# Editing a minibinder against a ribosomal subunit interface protein

The target is a ribosomal subunit interface protein from Candidatus Woesebacteria, or possibly one domain of it.

Target sequence: MKIDIKTKDLEITEYIQKLVQKKLVSKIDRVTKNLTDDEKKATLRLKKRSRWGFRVNLSMWLPGKHHIFSEEIHKDLQSALVNLREEVISQIKEYKEKHNK

Starting binder sequence: DEEEEDDEESYRFLLRIARAIRRAARQGFNRVSIVLMIRRALAMARRLYRKVGRRNRRIQRKLRRLIRFLERLLRRNQ

Predicted starting complex, target first:
């Protein structure tokens, strides 16, 4: 997939890029094998919150201008990404069900 | 405070989504997708409205307007 990572109060380090790839991108690609990277474009926004934790959100487009979107807040970034992934995969499965029949 | 920032950010995220859905609907894209996206956005907005409640009247009013907008958009596309 094509993913644009935007951050606030957080640097895009190699660690964060690898974490996003492993915990989010790889898993989404696994459930969207039939789509090219141009057919699954996303913007991921990551913010370190001032008092605690992280806010993450995803906006993703699939064929037919279908929009997948989710937002999570969690004390650690990995857990926020995993929770985001689970919701996004759920939305992708619903999209496939409604469009493959 | 941090809760207010969270409420504002969640509202802005939903507003961006609502605008994107309206654009897609005006362009005549898949009706099944449009209805599904509207229903999801509406559920998220209603949940945020309940969560914000009495603690932030400004965001509460904005969310009420957003919910009414999404409800009208849903009626047009069903």
């Amino acid at each position: 997939m094509k993913i644009d990572i935007k951050t606030k109060d957080l640097e895009i380090t190699e660690y964060i890029q690898k974490l996003v790839q492993k915990k989010l991108v790889s898993k989404i690609d696994r459930v969207t094998k039939n789509l090219t990277d141009d057919e699954k474009k996303a913007t991921l926004r990551l913010k370190k919150r001032s008092r605690w934790g992280f806010r993450v959100n995803l906006s993703m487009w699939l064929p037919g201008k279908h929009h997948i979107f989710s937002e999570e807040i969690h004390k650690d970034l990995q857990s926020a990404l995993v929770n985001l992934r689970e919701e996004v995969i759920s939305q992708i499965k619903e999209y496939k069900e409604k469009h493959n029949k | 405070d941090e809760e207010e920032e969270d409420d504002e950010e969640s509202y802005r995220f939903l507003l961006r989504i609502a605008r994107a859905i309206r654009r897609a609907a005006r362009q005549g894209f898949n009706r099944v997708s449009i209805v599904l996206m509207i229903r999801r956005a509406l559920a998220m907005a209603r949940r945020l409205y309940r969560k914000v409640g009495r603690r932030n009247r400004r965001i509460q009013r904005k969310l009420r307007r957003l919910i009414r907008f999404l409800e009208r958009l849903l009626r047009r596309n069903q």

All structures are computed, and every statement about binding rests on a predicted interface score rather than a measurement.

## 1. A24W and R40Q

This mutant is a poorer predicted binder than the starting design, which is kept. In the binder's first helix, W24 reaches target W61 and H67, which alanine did not. In the second helix, Q40 trades arginine's salt bridge with target E94 for a hydrogen bond to E87. Either edit could be responsible.

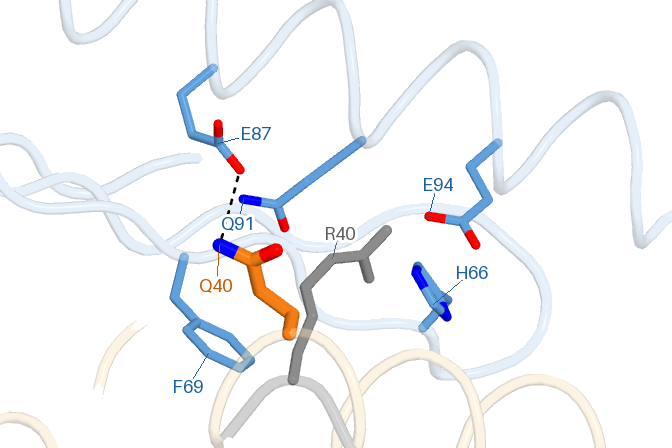
R40Q near target F69, E87, Q91 and E94, with the old side chain gray, the new one orange and target residues blue. These views use one predicted model apiece and draw its polar contacts as dashes; the text counts only contacts that most of the models share.

## 2. R40N

R40N is predicted to be beneficial, and the mutant becomes the current lead. Asparagine gives up the salt bridge to target E94 but still lies against F69 and Q91. Binder V32 gains contact with target H99, and M44 with S70, suggesting that a shorter side chain lets the second helix settle better.

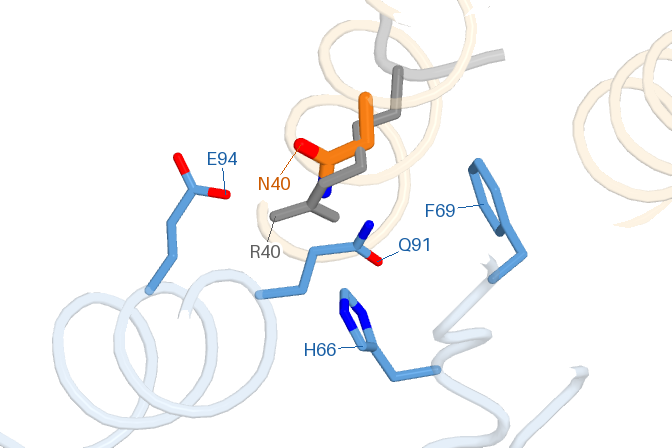
R40N beside target H66, F69, Q91 and E94.

## 3. L36M and M37K

Predicted binding is greatly reduced, and the pair is discarded. In the current lead, these second-helix residues flank target H66, with L36 also touching E94 and K98, and M37 touching H67. The mutant cannot be placed reliably, perhaps because lysine brings charge into a closely packed patch.

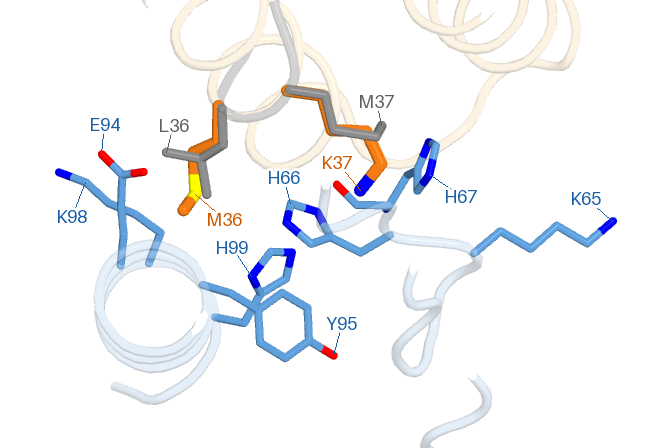
L36M and M37K overlaid on the current lead's pose, near target H66, H67, E94 and K98.

## 4. D6S and A20Q

The mutant is superior by the score and takes over as the current lead. Serine loses the salt bridges to target R49 and R55 but hydrogen-bonds to R55, while binder E3 now pairs with R49. Farther along the first helix, Q20 hydrogen-bonds to target H67, which alanine could not do. The two contributions cannot be separated.

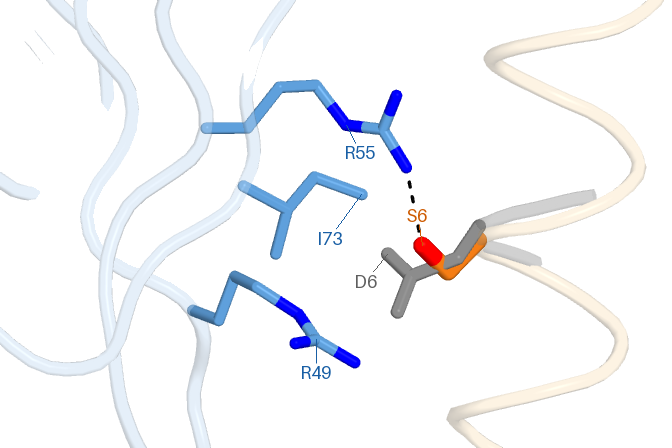
D6S with target R49, R55 and I73.

## 5. F29V, L36N and K51L

Together these edits are predicted to impair binding severely, and none is retained. In the binder's loop, V29 still touches target K65, while L51 loses lysine's marginal contact with target I73. N36 hydrogen-bonds to target K98 but abandons leucine's packing against H66 and E94, plausibly a costly exchange.

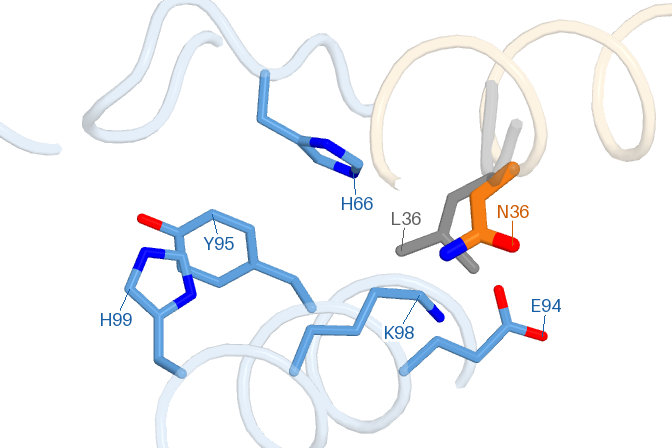
L36N among target H66, E94, Y95, K98 and H99.

## 6. S10L and I17V

This pair is predicted to be strongly deleterious and is dropped. Leucine replaces serine's hydrogen bonds to target R55 and E71 with packing against E71 and I73, while the smaller V17 still meets target F69. Covering charged groups without offering a polar partner may explain the loss.

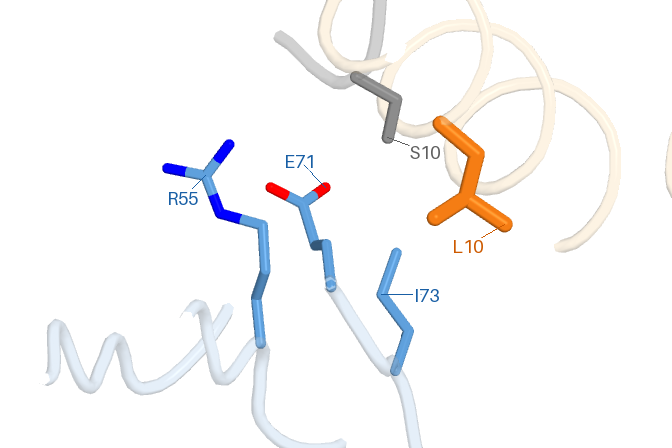
S10L with target R55, E71 and I73.

## 7. E9M

E9M alone gives a far poorer predicted binder, so the current lead stands. The first-helix glutamate forms salt bridges with target K47 and R55, and with methionine no trustworthy binding mode emerges. A nonpolar chain of similar length apparently cannot replace the carboxylate at this basic patch.

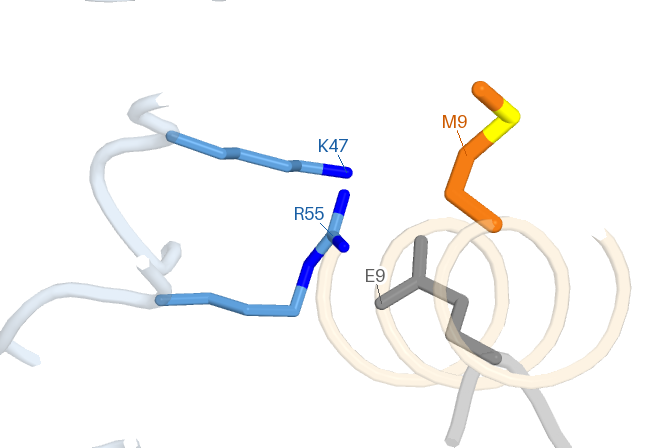
E9M near target K47 and R55.

## 8. I17Y and L36F

The mutant is far inferior by the score and is set aside. Binder I17 normally rests on target F69, and L36 on H66, E94 and K98. With aromatic rings at both positions, the binder's placement becomes uncertain. Crowding at either site is a reasonable guess.

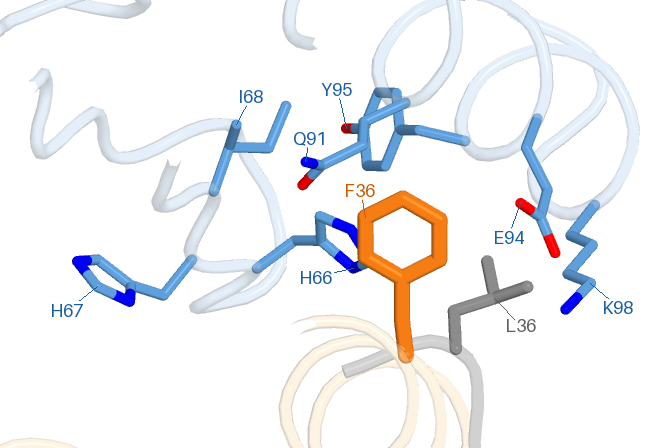
L36F near target H66, H67, E94 and K98.

## 9. E2W and N40Q

Predicted binding is essentially unchanged, and the current lead is kept. At the binder's N-terminus, tryptophan exchanges hydrogen bonds to target S50 and R51 for packing against R49, R51 and W52. Q40 preserves asparagine's packing and adds a hydrogen bond to target E87. These gains may be offset by the lost polar contacts, including binder E3's salt bridge to R49.

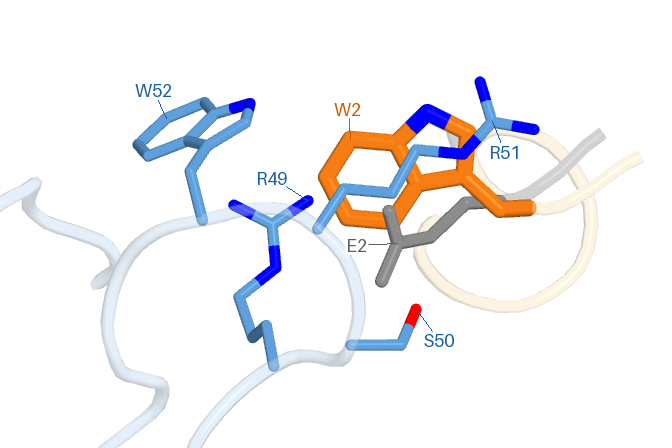
E2W beside target R49, S50, R51 and W52.

## 10. E3Q

E3Q is predicted to impair binding and is not adopted. Glutamine has nearly the shape of glutamate but no charge, and the salt bridge to target R49 dwindles to a glancing contact. In this design, the charge itself seems to matter.

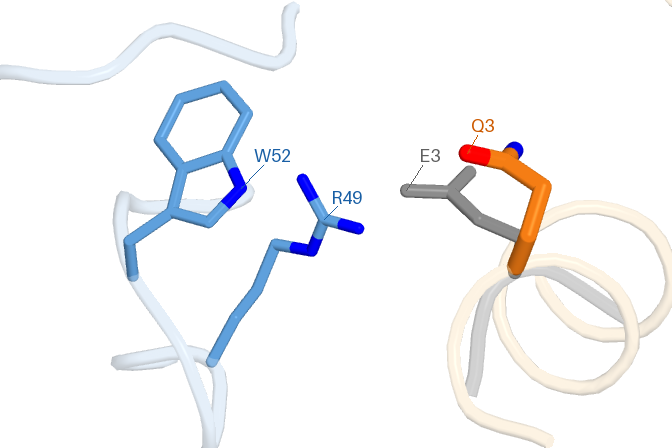
E3Q with target R49 and W52.

## 11. I17L and V32E

Predicted binding is sharply reduced, and both edits are rejected. Leucine alters the branching of the side chain facing target F69, while glutamate puts a charge where valine lay against target K98 and H99. The mutant has no dependable modelled arrangement, so its contacts cannot show which edit is at fault.

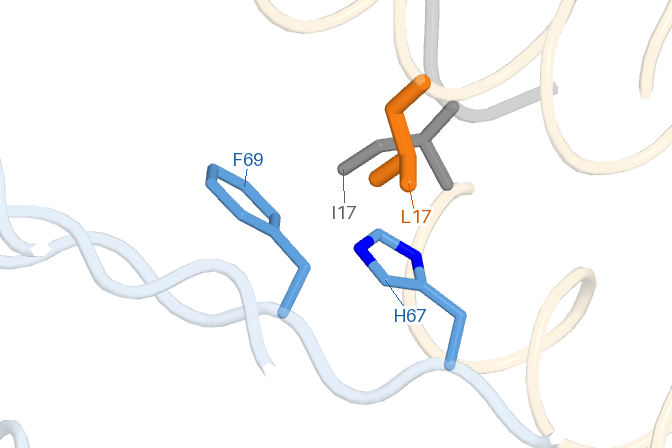
I17L near target H67 and F69.

## 12. A24Q and K51R

This mutant is a better predicted binder and becomes the current lead. Q24 hydrogen-bonds to the backbone of target K65, where alanine had no lasting contact. Binder R51 packs against target I73, which lysine only brushed, and binder R47 gains a salt bridge to target E72. Both edits may help by extending the interface at its edges.

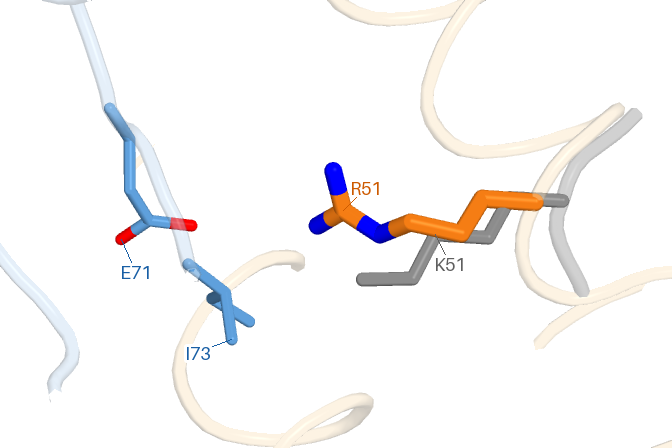
K51R with target E71 and I73.

## 13. S6D, N30D and M44L

Predicted binding is improved, and all three edits enter the current lead. Serine had come to make only faint contacts, whereas the restored D6 forms salt bridges with target K47, R49 and R55. In the binder's loop, D30 hydrogen-bonds to target H99, which asparagine merely grazed. L44 largely gives up methionine's packing on target F69 and S70. The new polar contacts plausibly outweigh that loss, though no edit is isolated.

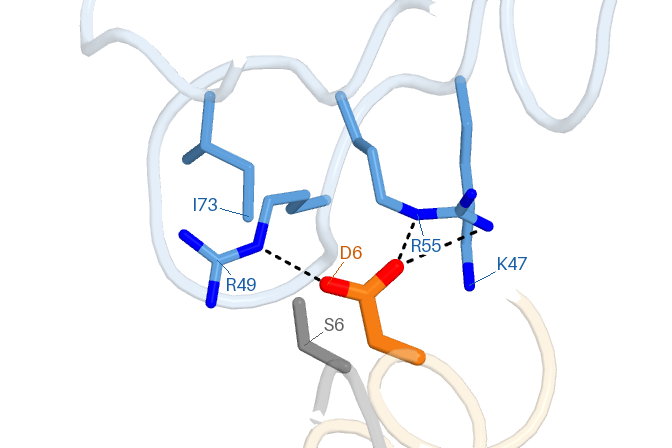
S6D among target K47, R49, R55 and I73.

## 14. E2P and E9Q

The pair is predicted to be neutral and is not carried forward. Proline loses the hydrogen bond to target S50, and Q9 replaces salt bridges to target K8, K47 and R55 with a hydrogen bond to R55. The contacts do not explain this tolerance, although glutamine, unlike methionine, remains polar, and binder D6 now supplies charge nearby.

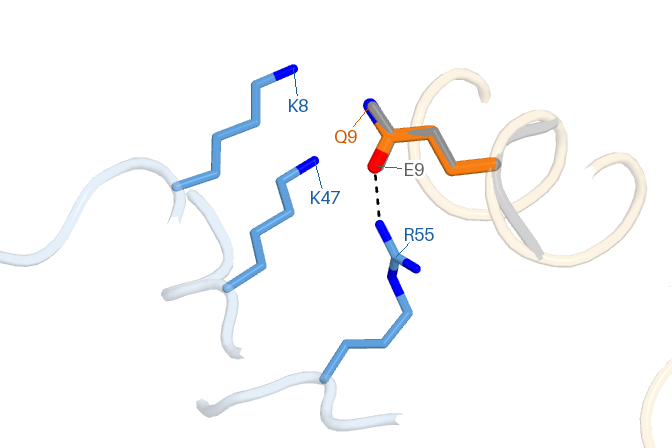
E9Q with target K8, K47 and R55.

## 15. N40R and R51K

These reversions are predicted to be deleterious, leaving the current lead in place. R40 adds salt bridges to target E87 and E94 and a hydrogen bond to S90. K51 loses arginine's salt bridge to target E71 and most of its contact with I73. The result agrees with the earlier preference for N40 over arginine, though K51 may share the blame.

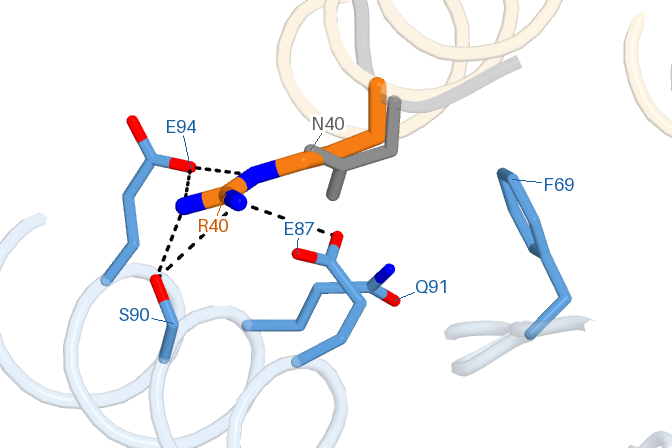
N40R among target F69, E87, S90, Q91 and E94.

## 16. E9R and F13Y

The mutant is inferior by the score and is discarded. Y13 keeps phenylalanine's contact with target N57 and adds hydrogen bonds to the backbone of L58 and S70. R9, however, puts positive charge beside target K8 and K47, formerly glutamate's partners, and binder D6 loses its salt bridge to R55. Repulsion probably outweighs any benefit from tyrosine.

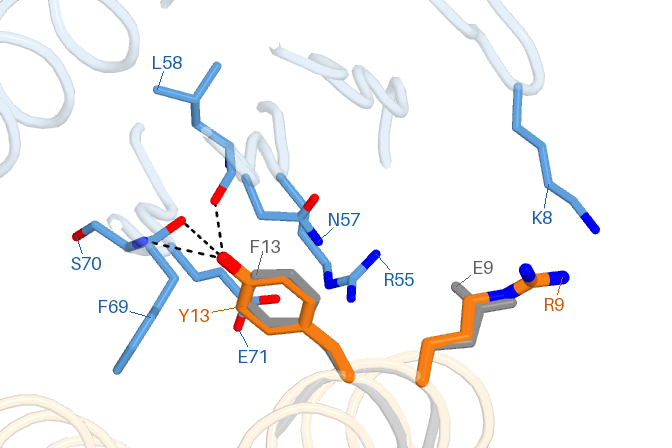
F13Y and E9R near target K8, R55, N57, L58 and S70.

## 17. F13H, Q20T and V32S

This combination is a much poorer predicted binder and is not kept. H13 touches target F69 instead of N57, T20 loses glutamine's hold on target W61 and H67, and S32 scarcely reaches valine's partners, K98 and H99. Smaller side chains on both helices likely loosen the fit at several places at once.

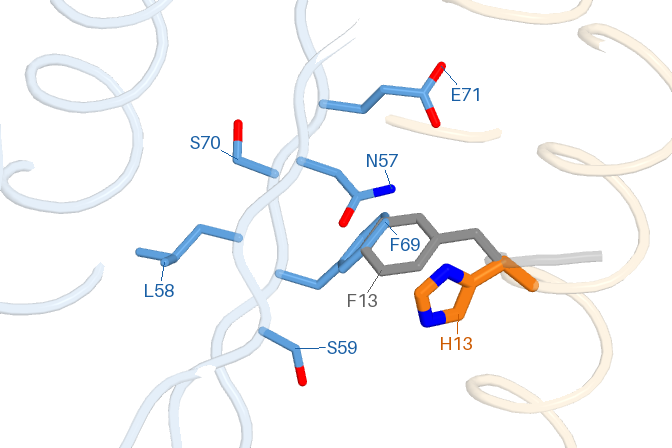
F13H near target N57, F69, S70 and E71.

## 18. Q20K and N40Q

Predicted binding is reduced, so the current lead is retained. Lysine loses the hydrogen bond to target H67 and most of the packing on W61 and H67. Q40 keeps asparagine's contacts and adds a hydrogen bond to target Q91. Since N40Q appeared earlier in a neutral mutant, Q20K is the likelier cause.

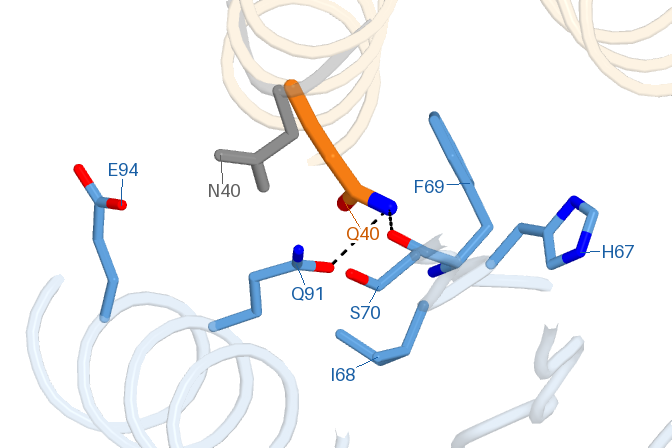
N40Q near target F69, Q91 and E94.

## 19. E3Q and R47H

These edits leave predicted binding about unchanged and are not adopted. Binder E3 now only skims target R49, so glutamine has no salt bridge to lose and instead makes a hydrogen bond. H47 gives up arginine's salt bridge to target E72 and its hydrogen bond to the E71 backbone. The gain and the losses may cancel.

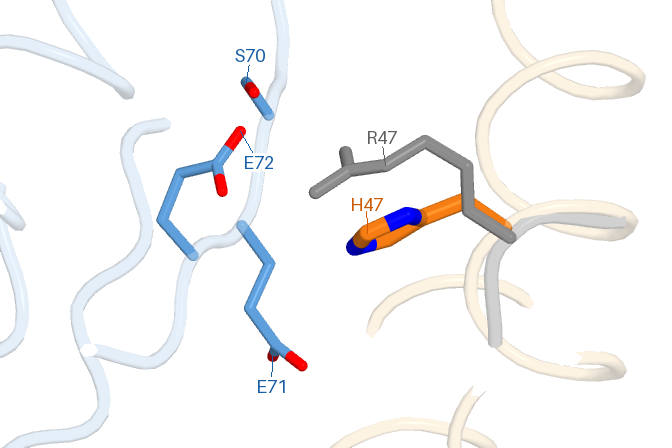
R47H with target S70, E71 and E72.

## What the predictions favor

The best design is mutant 13, a far better predicted binder than the start, with a confidently modelled interface. It carries A20Q, A24Q, N30D, R40N, M44L and K51R, with position 6 returned to aspartate.

Final binder sequence: DEEEEDDEESYRFLLRIARQIRRQARQGFDRVSIVLMIRNALALARRLYRRVGRRNRRIQRKLRRLIRFLERLLRRNQ

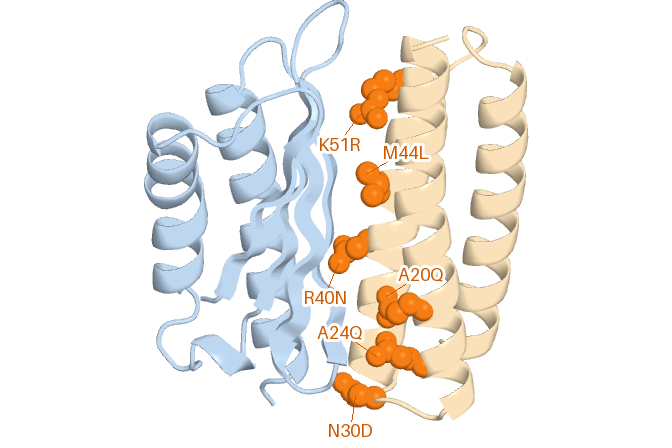
The final complex, with the target pale blue, the binder pale orange and side chains that differ from the start shown as orange spheres.

Opposite target K8, K47, R49 and R55, the predictions favor acidic residues at binder positions 6 and 9, although serine at 6 and glutamine at 9 are tolerated in some combinations. Methionine or positive charge at 9 is best avoided, and position 10 appears to want a small hydrogen-bonding partner for target E71.

In the middle, they favor keeping the binder's hydrophobic F13, I17, V32, L36 and M37 against target N57, H66, H67, F69, K98 and H99. Every mutant altering these residues is predicted to bind worse, although each carries several edits. Beside target F69 and Q91, compact N40 is preferred to arginine despite the salt bridges it forgoes.

At the edges, the favored design uses Q20 and Q24 to hydrogen-bond with target H67 and the K65 backbone, D30 to meet target H99, and R51 to reach target E71 and I73. These edits arrived in combinations, so their individual worth is uncertain. Overall, the predictions favor adding polar reach around the hydrophobic center while avoiding new bulk, charge or gaps within it.